# Fitting a minibinder to an arginine-rich helix of the ribonuclease P protein

The surface this binder covers on the ribonuclease P protein component from Alphaproteobacteria is mostly helical. A small nonpolar patch leads into a row of positively charged arginines, with the target's N-terminus nearby. The binder, a 78-residue miniprotein, lays two helices against it. Every structure and every change in binding described here is computed rather than measured.

Target sequence: MIKAPETLTKRSDFVKLNKGGKHVRAAFVIRFDRNDIGWPRIGITASKKIGNAVARNRAKRRLRAAIRACHPKLMGKAIDINIIARTNILDIAHADLIQDLTACFDLIGGESA

Starting binder: MSLEKEYDKLMKKLDKVAKKYEEKGIISKDVDKADKKVDNLVEKIEDLGEATEEMIKELDSLIEEFEKKVIELIKENQ

In silico complex, binder last:
């Protein structure tokens, strides 16, 4: 099992990303920007719009599983990312979620080249 | 079955149980608490990047407890 990237924890880090890059997909929105840390950091946001606490935890777990499959594409990049769950996260097929997230990570990793 | 495959099987079960609770639209603090215990262990496993046999057994037990609470809630509200 591949270890997940470091997690965003500070509110100021999340706020900074609101002015960064953006990709919108059916199950999530990605905000991203370069960081001064030198390695990738990934946050996950699931608001009360998603549902109750169990629904929000399920949303986060589904995103964590997809990130585990995709994050090697970001290794070595100084990129901060916040993945914001949309309600479709509760229904989307896992394969489609991975496909969408992989495409976004390819764009984010390619843009820095 | 490898520990990674056992983990994936448990995560699929967890997803189905959580979805079943969501579909009922009923709020239960006992169910929420049981899910939180499961989620805390899942986060620990994901942070480490591996699951030991002991963690898998504990995860299985916590998911069974969560599922039991969801089933009880559904029966009580039929």
């Amino acid at each position: 099992m591949i270890k997940a990237p470091e997690t965003l924890t500070k509110r100021s880090d999340f706020v900074k990303l609101n002015k960064g890059g953006k990709h919108v997909r059916a199950a999530f929105v990605i905000r991203f920007d370069r960081n001064d840390i030198g390695w990738p950091r990934i946050g996950i946001t699931a608001s009360k719009k998603i549902g109750n606490a169990v629904a929000r935890n399920r949303a986060k777990r589904r995103l964590r599983a997809a990130i585990r499959a995709c994050h090697p594409k970001l290794m070595g990049k100084a990129i901060d990312i916040n993945i914001i769950a949309r309600t479709n996260i509760l229904d989307i097929a896992h394969a489609d979620l991975i496909q969408d997230l992989t495409a976004c990570f390819d764009l984010i990793g390619g843009e820095s080249a | 079955m490898s520990l990674e495959k056992e983990y994936d099987k448990l995560m699929k079960k967890l997803d189905k149980v959580a979805k079943k609770y969501e579909e009922k639209g009923i709020i239960s603090k006992d169910v929420d608490k049981a899910d939180k215990k499961v989620d805390n262990l899942v986060e620990k496993i994901e942070d480490l990047g591996e699951a030991t046999e002991e963690m898998i057994k504990e995860l299985d037990s916590l998911i069974e407890e969560f599922e039991k609470k969801v089933i009880e809630l559904i029966k009580e509200n039929q």

Each trial makes substitutions in the parent, meaning the best design so far, and is compared with it.

## 1. E4K and L14F

In the binder's first helix, Glu4 grazes target Met1 and Leu14 rests against target Arg61. What happens with E4K and L14F?

Predicted affinity falls sharply, and no reliable binding pose emerges. Added positive charge may suit this basic surface poorly, or the ring may crowd Arg61. The starting design remains the parent.

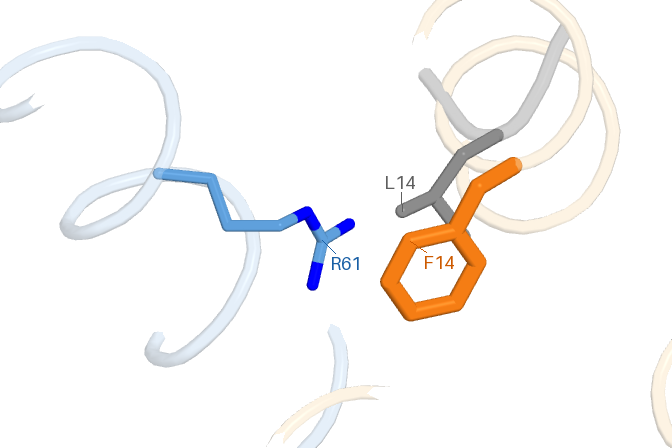
L14F beside target Arg61, with the old side chain in gray, the new one in orange and the target in blue. Throughout, dashed lines are the polar contacts of just the one model drawn; the text goes by what most predictions agree on, which may be fewer bonds.

## 2. Y7M and K19M

Also in helix 1, Tyr7 brushes target Arg68 and Lys19 lies against target Arg58. Can methionine serve at both sites, as Y7M and K19M?

The pair brings a large fall in predicted affinity. The binder's placement becomes uncertain, leaving no contacts to explain why.

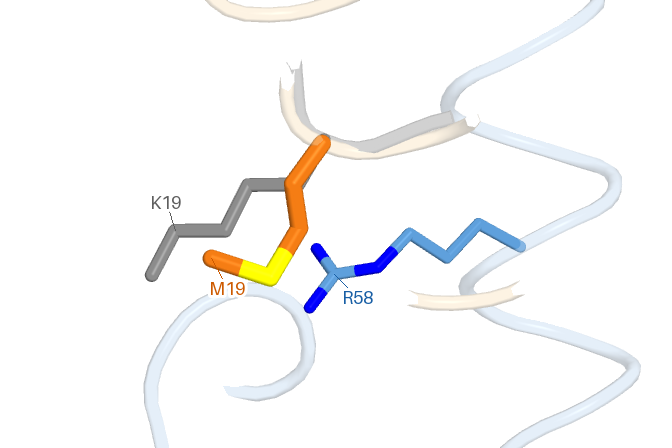
K19M near target Arg58, with the variant overlaid on the parent's pose.

## 3. K19T and V42W

K19T shortens the side chain lying against target Arg58, while V42W enlarges a helix 2 residue that meets target Arg61. How does the design respond?

Predicted affinity drops steeply, with no dependable pose. Tryptophan may be too bulky here, and threonine tends to weaken helices, so either could be responsible.

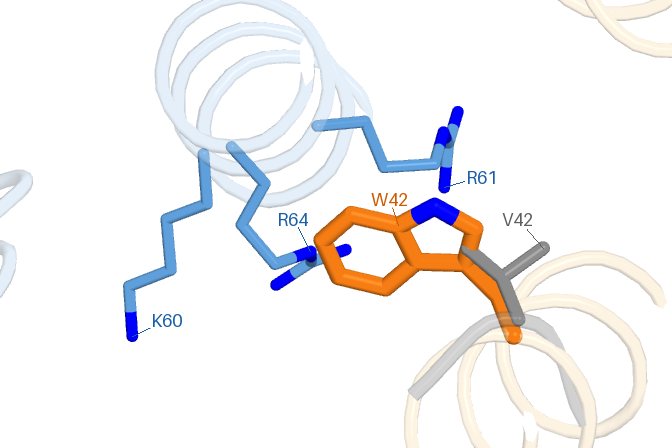
V42W overlaid on the parent's pose, among target Lys60, Arg61 and Arg64.

## 4. K19Q and D35Y

Asp35 in helix 2 touches target Val54, hydrogen-bonds to Asn57 and forms a salt bridge with Arg61. What comes of D35Y, together with K19Q beside target Arg58?

Predicted affinity falls. The binder sits differently, with Tyr35 only skimming Arg61 and Gln19 making no lasting contact. Losing a carboxylate that serves two polar partners is a plausible cause.

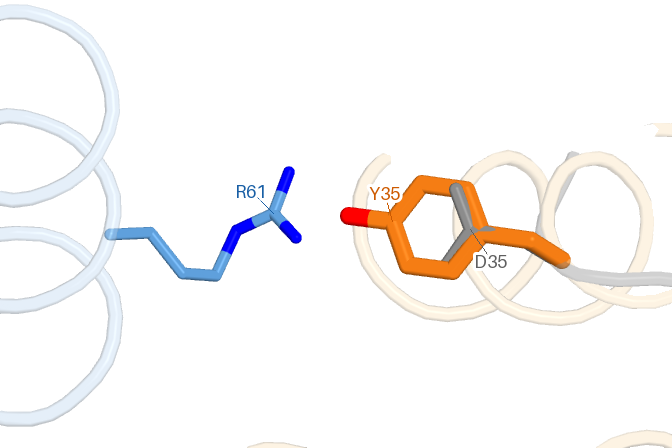
D35Y near target Arg61, with the parent overlaid on the variant's pose.

## 5. A18M and K19S

The helix 1 neighbors Ala18 and Lys19 both lean on target Arg58. What if one grows and the other shrinks, through A18M and K19S?

The result is a fall in predicted affinity. In an altered pose, Met18 has no stable partner and Ser19 just reaches target Thr7. The original pair probably accommodates Arg58 better.

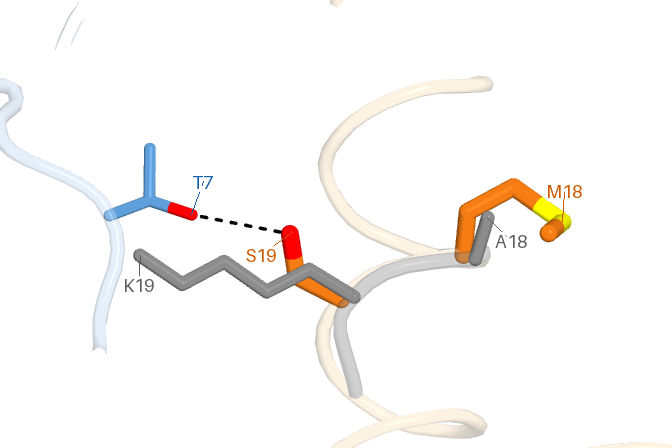
A18M and K19S with target Thr7, the parent overlaid on the variant's pose.

## 6. E4S and Y21Q

Along helix 1, Glu4 lightly touches target Met1 and Tyr21 covers target Val54. How do E4S and Y21Q fare?

Together they lower predicted affinity. Ser4 makes no steady contact, while Gln21 still meets Val54. An amide may cover a nonpolar valine less well than a ring does, though the lost negative charge could also matter.

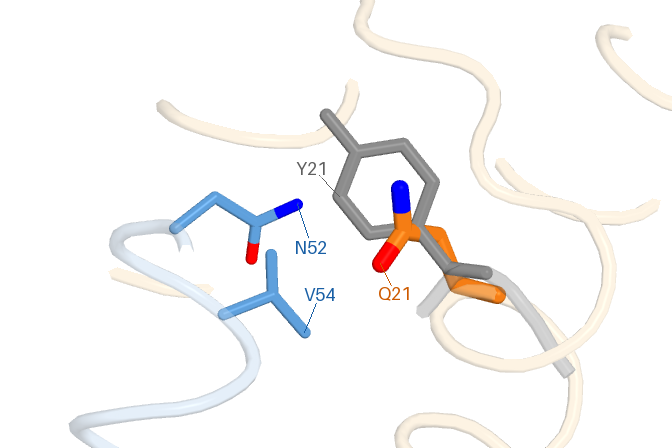
Y21Q beside target Asn52 and Val54.

## 7. M11Q and L14Y

Met11 and Leu14 sit a turn apart in helix 1, the first grazing target Arg61 and the second pressing against it. Do the more polar M11Q and L14Y suit that arginine?

Predicted affinity falls a long way, and the binder cannot be placed with confidence. Tyrosine may not fit, or glutamine may disturb the binder's own packing.

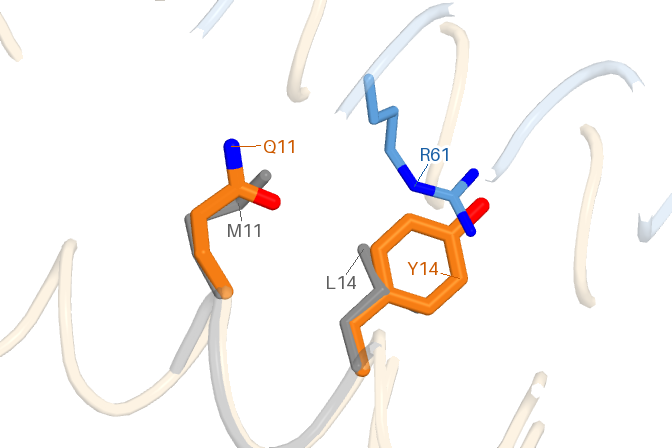
L14Y and M11Q overlaid on the parent's pose, beside target Arg61.

## 8. E22D and D35N

Glu22 in helix 1 touches target Ala55 and pairs with Arg58, while binder Asp35 engages target Val54, Asn57 and Arg61. What do the conservative substitutions E22D and D35N do?

They send predicted affinity sharply down, leaving no trustworthy pose. Asparagine keeps aspartate's shape but cannot form a salt bridge, a likely cost at Arg61. The shorter Asp22 may contribute too.

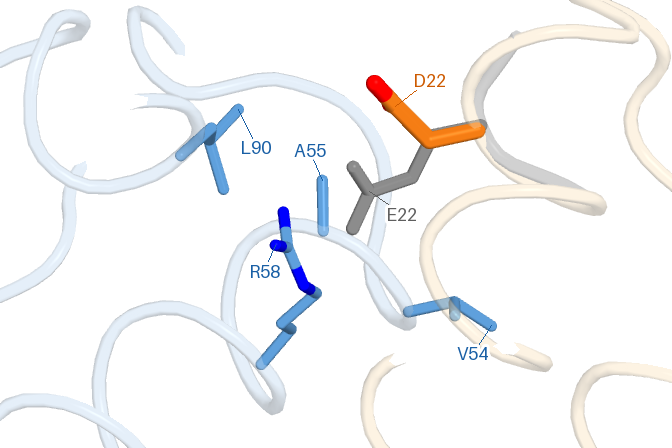
E22D overlaid on the parent's pose, near target Val54, Ala55, Arg58 and Leu90.

## 9. L14W and G49V

Gly49, in a binder loop, brushes target Met1 and Lys3. What follows when G49V accompanies L14W, at the contact with target Arg61?

A large fall in predicted affinity follows, and the pose is unresolved. Tryptophan could overcrowd the interface, and valine could strain a loop that relies on glycine's flexibility.

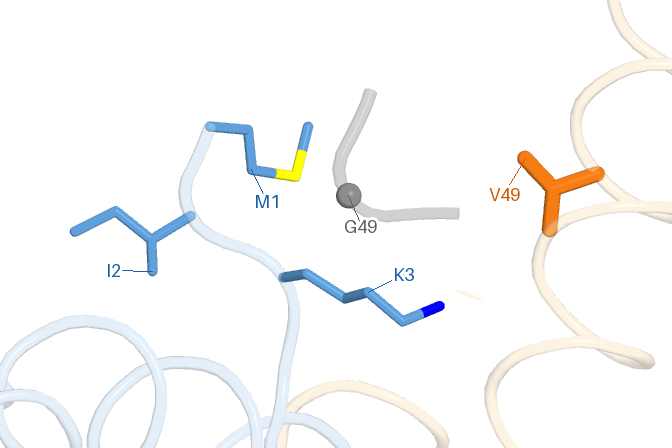
G49V overlaid on the parent's pose, next to target Met1, Ile2 and Lys3.

## 10. D35E and E46H

In helix 2, D35E lengthens the acid that meets target Val54, Asn57 and Arg61, and E46H replaces one paired with target Arg68. Which way does predicted affinity move?

It falls steeply, and no convincing pose is found. Glutamate may overshoot aspartate's partners, while a mostly neutral histidine would offer Arg68 little attraction.

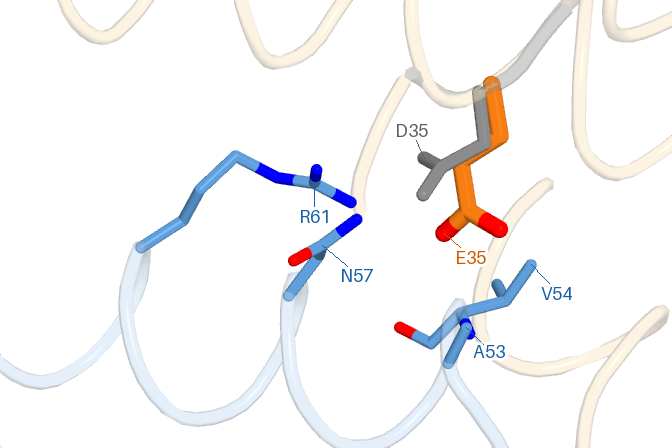
D35E overlaid on the parent's pose, with target Ala53, Val54, Asn57 and Arg61.

## 11. D8E and A18S

In helix 1, Asp8 forms a salt bridge with target Arg68 and Ala18 nestles against target Arg58. What is the effect of slightly enlarging each, with D8E and A18S?

The fall in predicted affinity is large. Glu8 loses the bridge, while Ser18 keeps the Arg58 contact and adds a hydrogen bond to target Arg61. These contacts hardly explain so large a loss, although burying a hydroxyl may cost more than its bond repays.

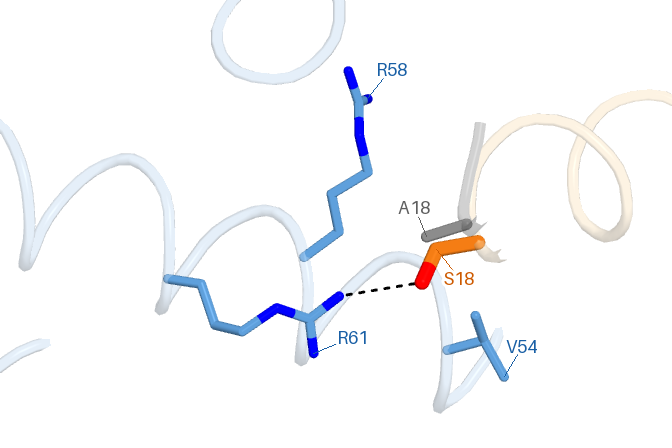
A18S among target Val54, Arg58 and Arg61.

## 12. Y7F and D35S

Y7F removes the hydroxyl from a ring that skims target Arg68, and D35S trims the side chain engaging target Val54, Asn57 and Arg61. How does this leaner binder do?

Its predicted affinity is far lower and its pose uncertain. Serine lacks aspartate's charge and reach, making it the likelier culprit.

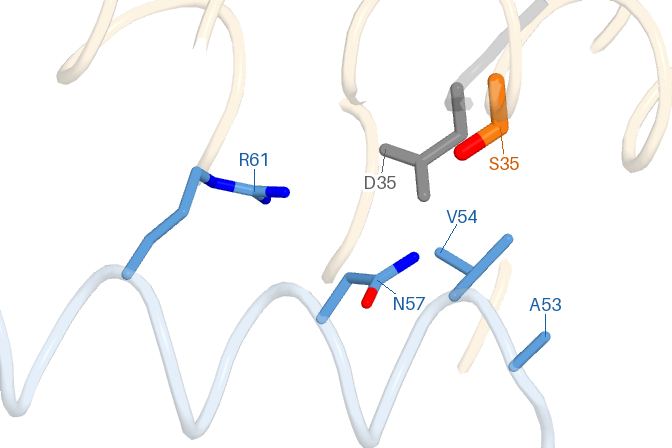
D35S with target Ala53, Val54, Asn57 and Arg61.

## 13. L14F and E50D

The binder's loop residue Glu50 only grazes target Met1. What happens when E50D is paired with L14F, opposite target Arg61?

Predicted affinity falls sharply. Phe14 still meets Arg61 and Asp50 still grazes Met1. Binder Lys19 and Glu46 gain salt bridges to target Asp91 and Arg64, respectively, and binder Glu22 settles against target Arg58. However, binder Ala18 and Val42 lose their contacts with Arg58 and Arg61, suggesting that the ring spoils a close fit.

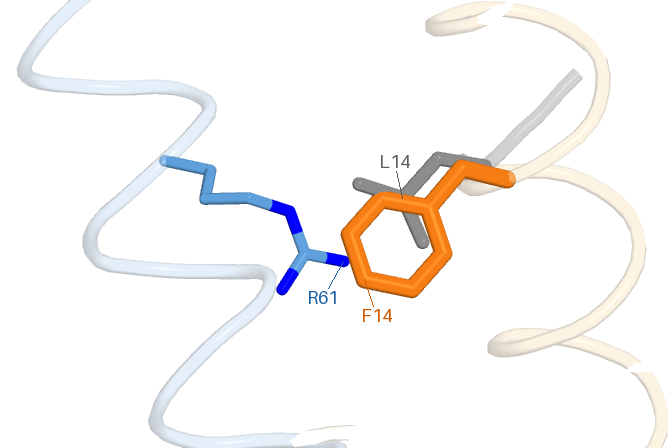
L14F against target Arg61.

## 14. G49Y and E50V

In the binder's loop, Gly49 lightly touches target Met1 and Lys3, and Glu50 brushes Met1. Does a more hydrophobic loop, with G49Y and E50V, suit the target's N-terminus?

Predicted affinity drops heavily, with no reliable placement. Lost flexibility or lost negative charge could be the reason.

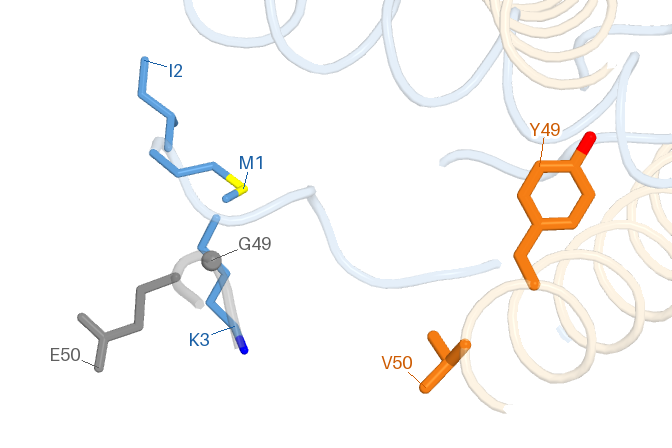
G49Y and E50V overlaid on the parent's pose, beside target Met1, Ile2 and Lys3.

## 15. D8N and Y21F

D8N neutralizes an acid paired with target Arg68, and Y21F takes the hydroxyl off the ring covering target Val54. What is the net effect?

Predicted affinity stays about level, and the starting design is still the parent. Phe21 keeps the Val54 contact, Asn8 has no steady partner, and binder Val42 leaves target Arg61. Binder Glu46 gains a bridge to target Arg64, which may compensate. The Asp8 bridge appears dispensable in this setting.

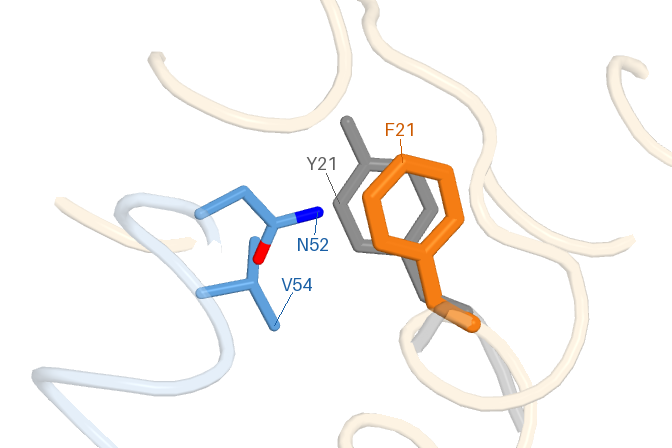
Y21F beside target Asn52 and Val54.

## 16. I27E and D32E

Ile27, in a binder loop, has no lasting target contact, and Asp32 in helix 2 just reaches target Val54. What do I27E and D32E do at this edge?

Predicted affinity rises, and this variant becomes the parent. Glu27 brushes target Asn52, while Glu32 skims Asn52, Ala53 and Val54. Farther away, binder Ile45 settles on target Met1 and binder Glu46 adds a bridge to target Arg64. Extra negative charge or subtly better seating may account for the gain.

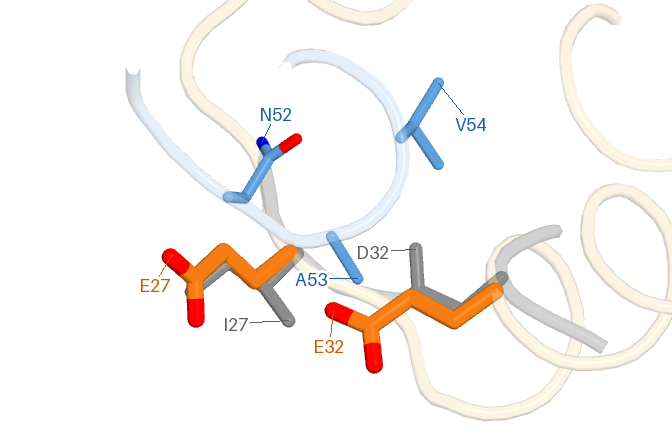
D32E and I27E near target Asn52, Ala53 and Val54.

## 17. K19F and Y21F

In this parent, Lys19 lies against target Arg58, bringing two positive charges close, and Tyr21 covers target Val54. What if both become phenylalanine, through K19F and Y21F?

Predicted affinity falls, so neither is kept. Phe19 merely grazes target Ala4, and Phe21 has no stable contact. Binder Tyr7 and Ile45 leave target Met1, and binder Glu43 loses its bridge to target Arg64. Since Y21F is tolerated in trial 15, suspicion leans toward K19F.

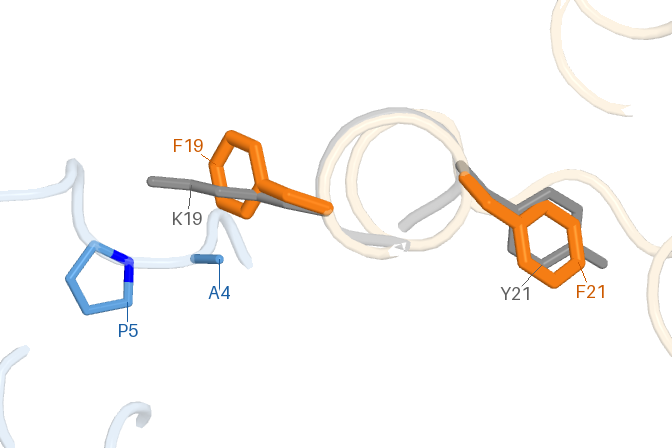
K19F and Y21F with target Ala4 and Pro5, the parent overlaid on the variant's pose.

## 18. K5E and E22N

In helix 1, Lys5 has no steady target partner, while Glu22 touches target Ala55 and bridges to Arg58. How do K5E and E22N balance out?

The pair raises predicted affinity, and both substitutions pass into the parent. Glu5 makes no lasting contact, and Asn22 keeps Ala55 but gives up the bridge. The charge of binder Lys19 no longer sits close to Arg58. That relief may help, as may longer-range attraction between Glu5 and the basic target.

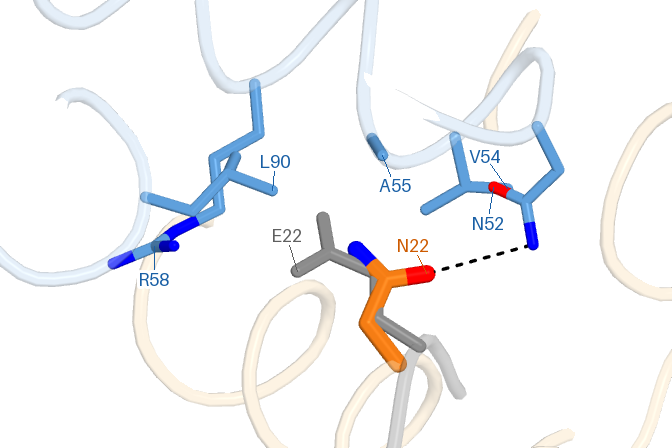
E22N among target Asn52, Val54, Ala55, Arg58 and Leu90.

## 19. L14Y and D39I

Asp39 in helix 2 rests on target Asn57 and bridges to Arg61 and Arg64, while binder Leu14 also meets Arg61. What results from L14Y and D39I?

Predicted affinity falls steeply, and the parent stands. No dependable pose remains. Isoleucine cannot replace the salt bridges, and a ring at position 14 may again fit poorly.

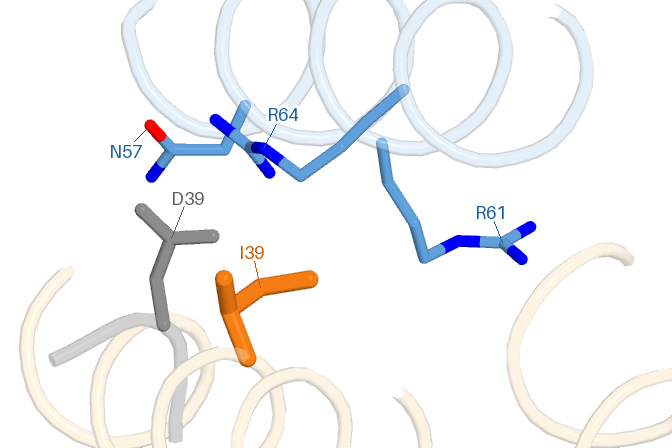
D39I with target Asn57, Arg61 and Arg64.

## What this target wants from a binder

The best design overall comes from trial 18 and carries K5E, E22N, I27E and D32E. Its interface is modelled with confidence, and its predicted affinity exceeds that of the start.

Final binder: MSLEEEYDKLMKKLDKVAKKYNEKGIESKDVEKADKKVDNLVEKIEDLGEATEEMIKELDSLIEEFEKKVIELIKENQ

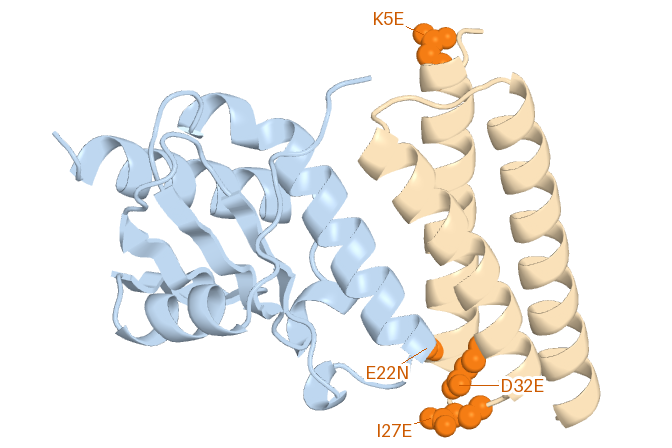
The whole final complex, with the target in pale blue, the binder in pale orange and the side chains that differ from the start as orange spheres.

The predictions favor an acidic face matched to the target's arginines. In helix 2, Asp35 and Asp39 engage target Asn57 and Arg61, while Asp39, Glu43 and Glu46 gather around target Arg64. Binder Asp15 pairs with target Arg58, and binder Glu46 and the apparently more expendable Asp8 pair with target Arg68.

They also favor close packing from helix 1: a medium aliphatic Leu14 against target Arg61, a small Ala18 and a long Lys19 against target Arg58, and an aromatic ring at position 21 over target Val54. A neutral Asn22 suffices beside target Ala55, while binder Glu4, Tyr7 and Ile45 cover target Met1.

Because the substitutions come in pairs, lessons about single positions remain inferences. Still, predicted affinity falls in every trial that puts a ring at binder position 14 or replaces Lys19, Asp35 or Gly49. The predictions favor avoiding those changes, keeping the central fit intact and placing additional acids around the rim, as at binder positions 5 and 27.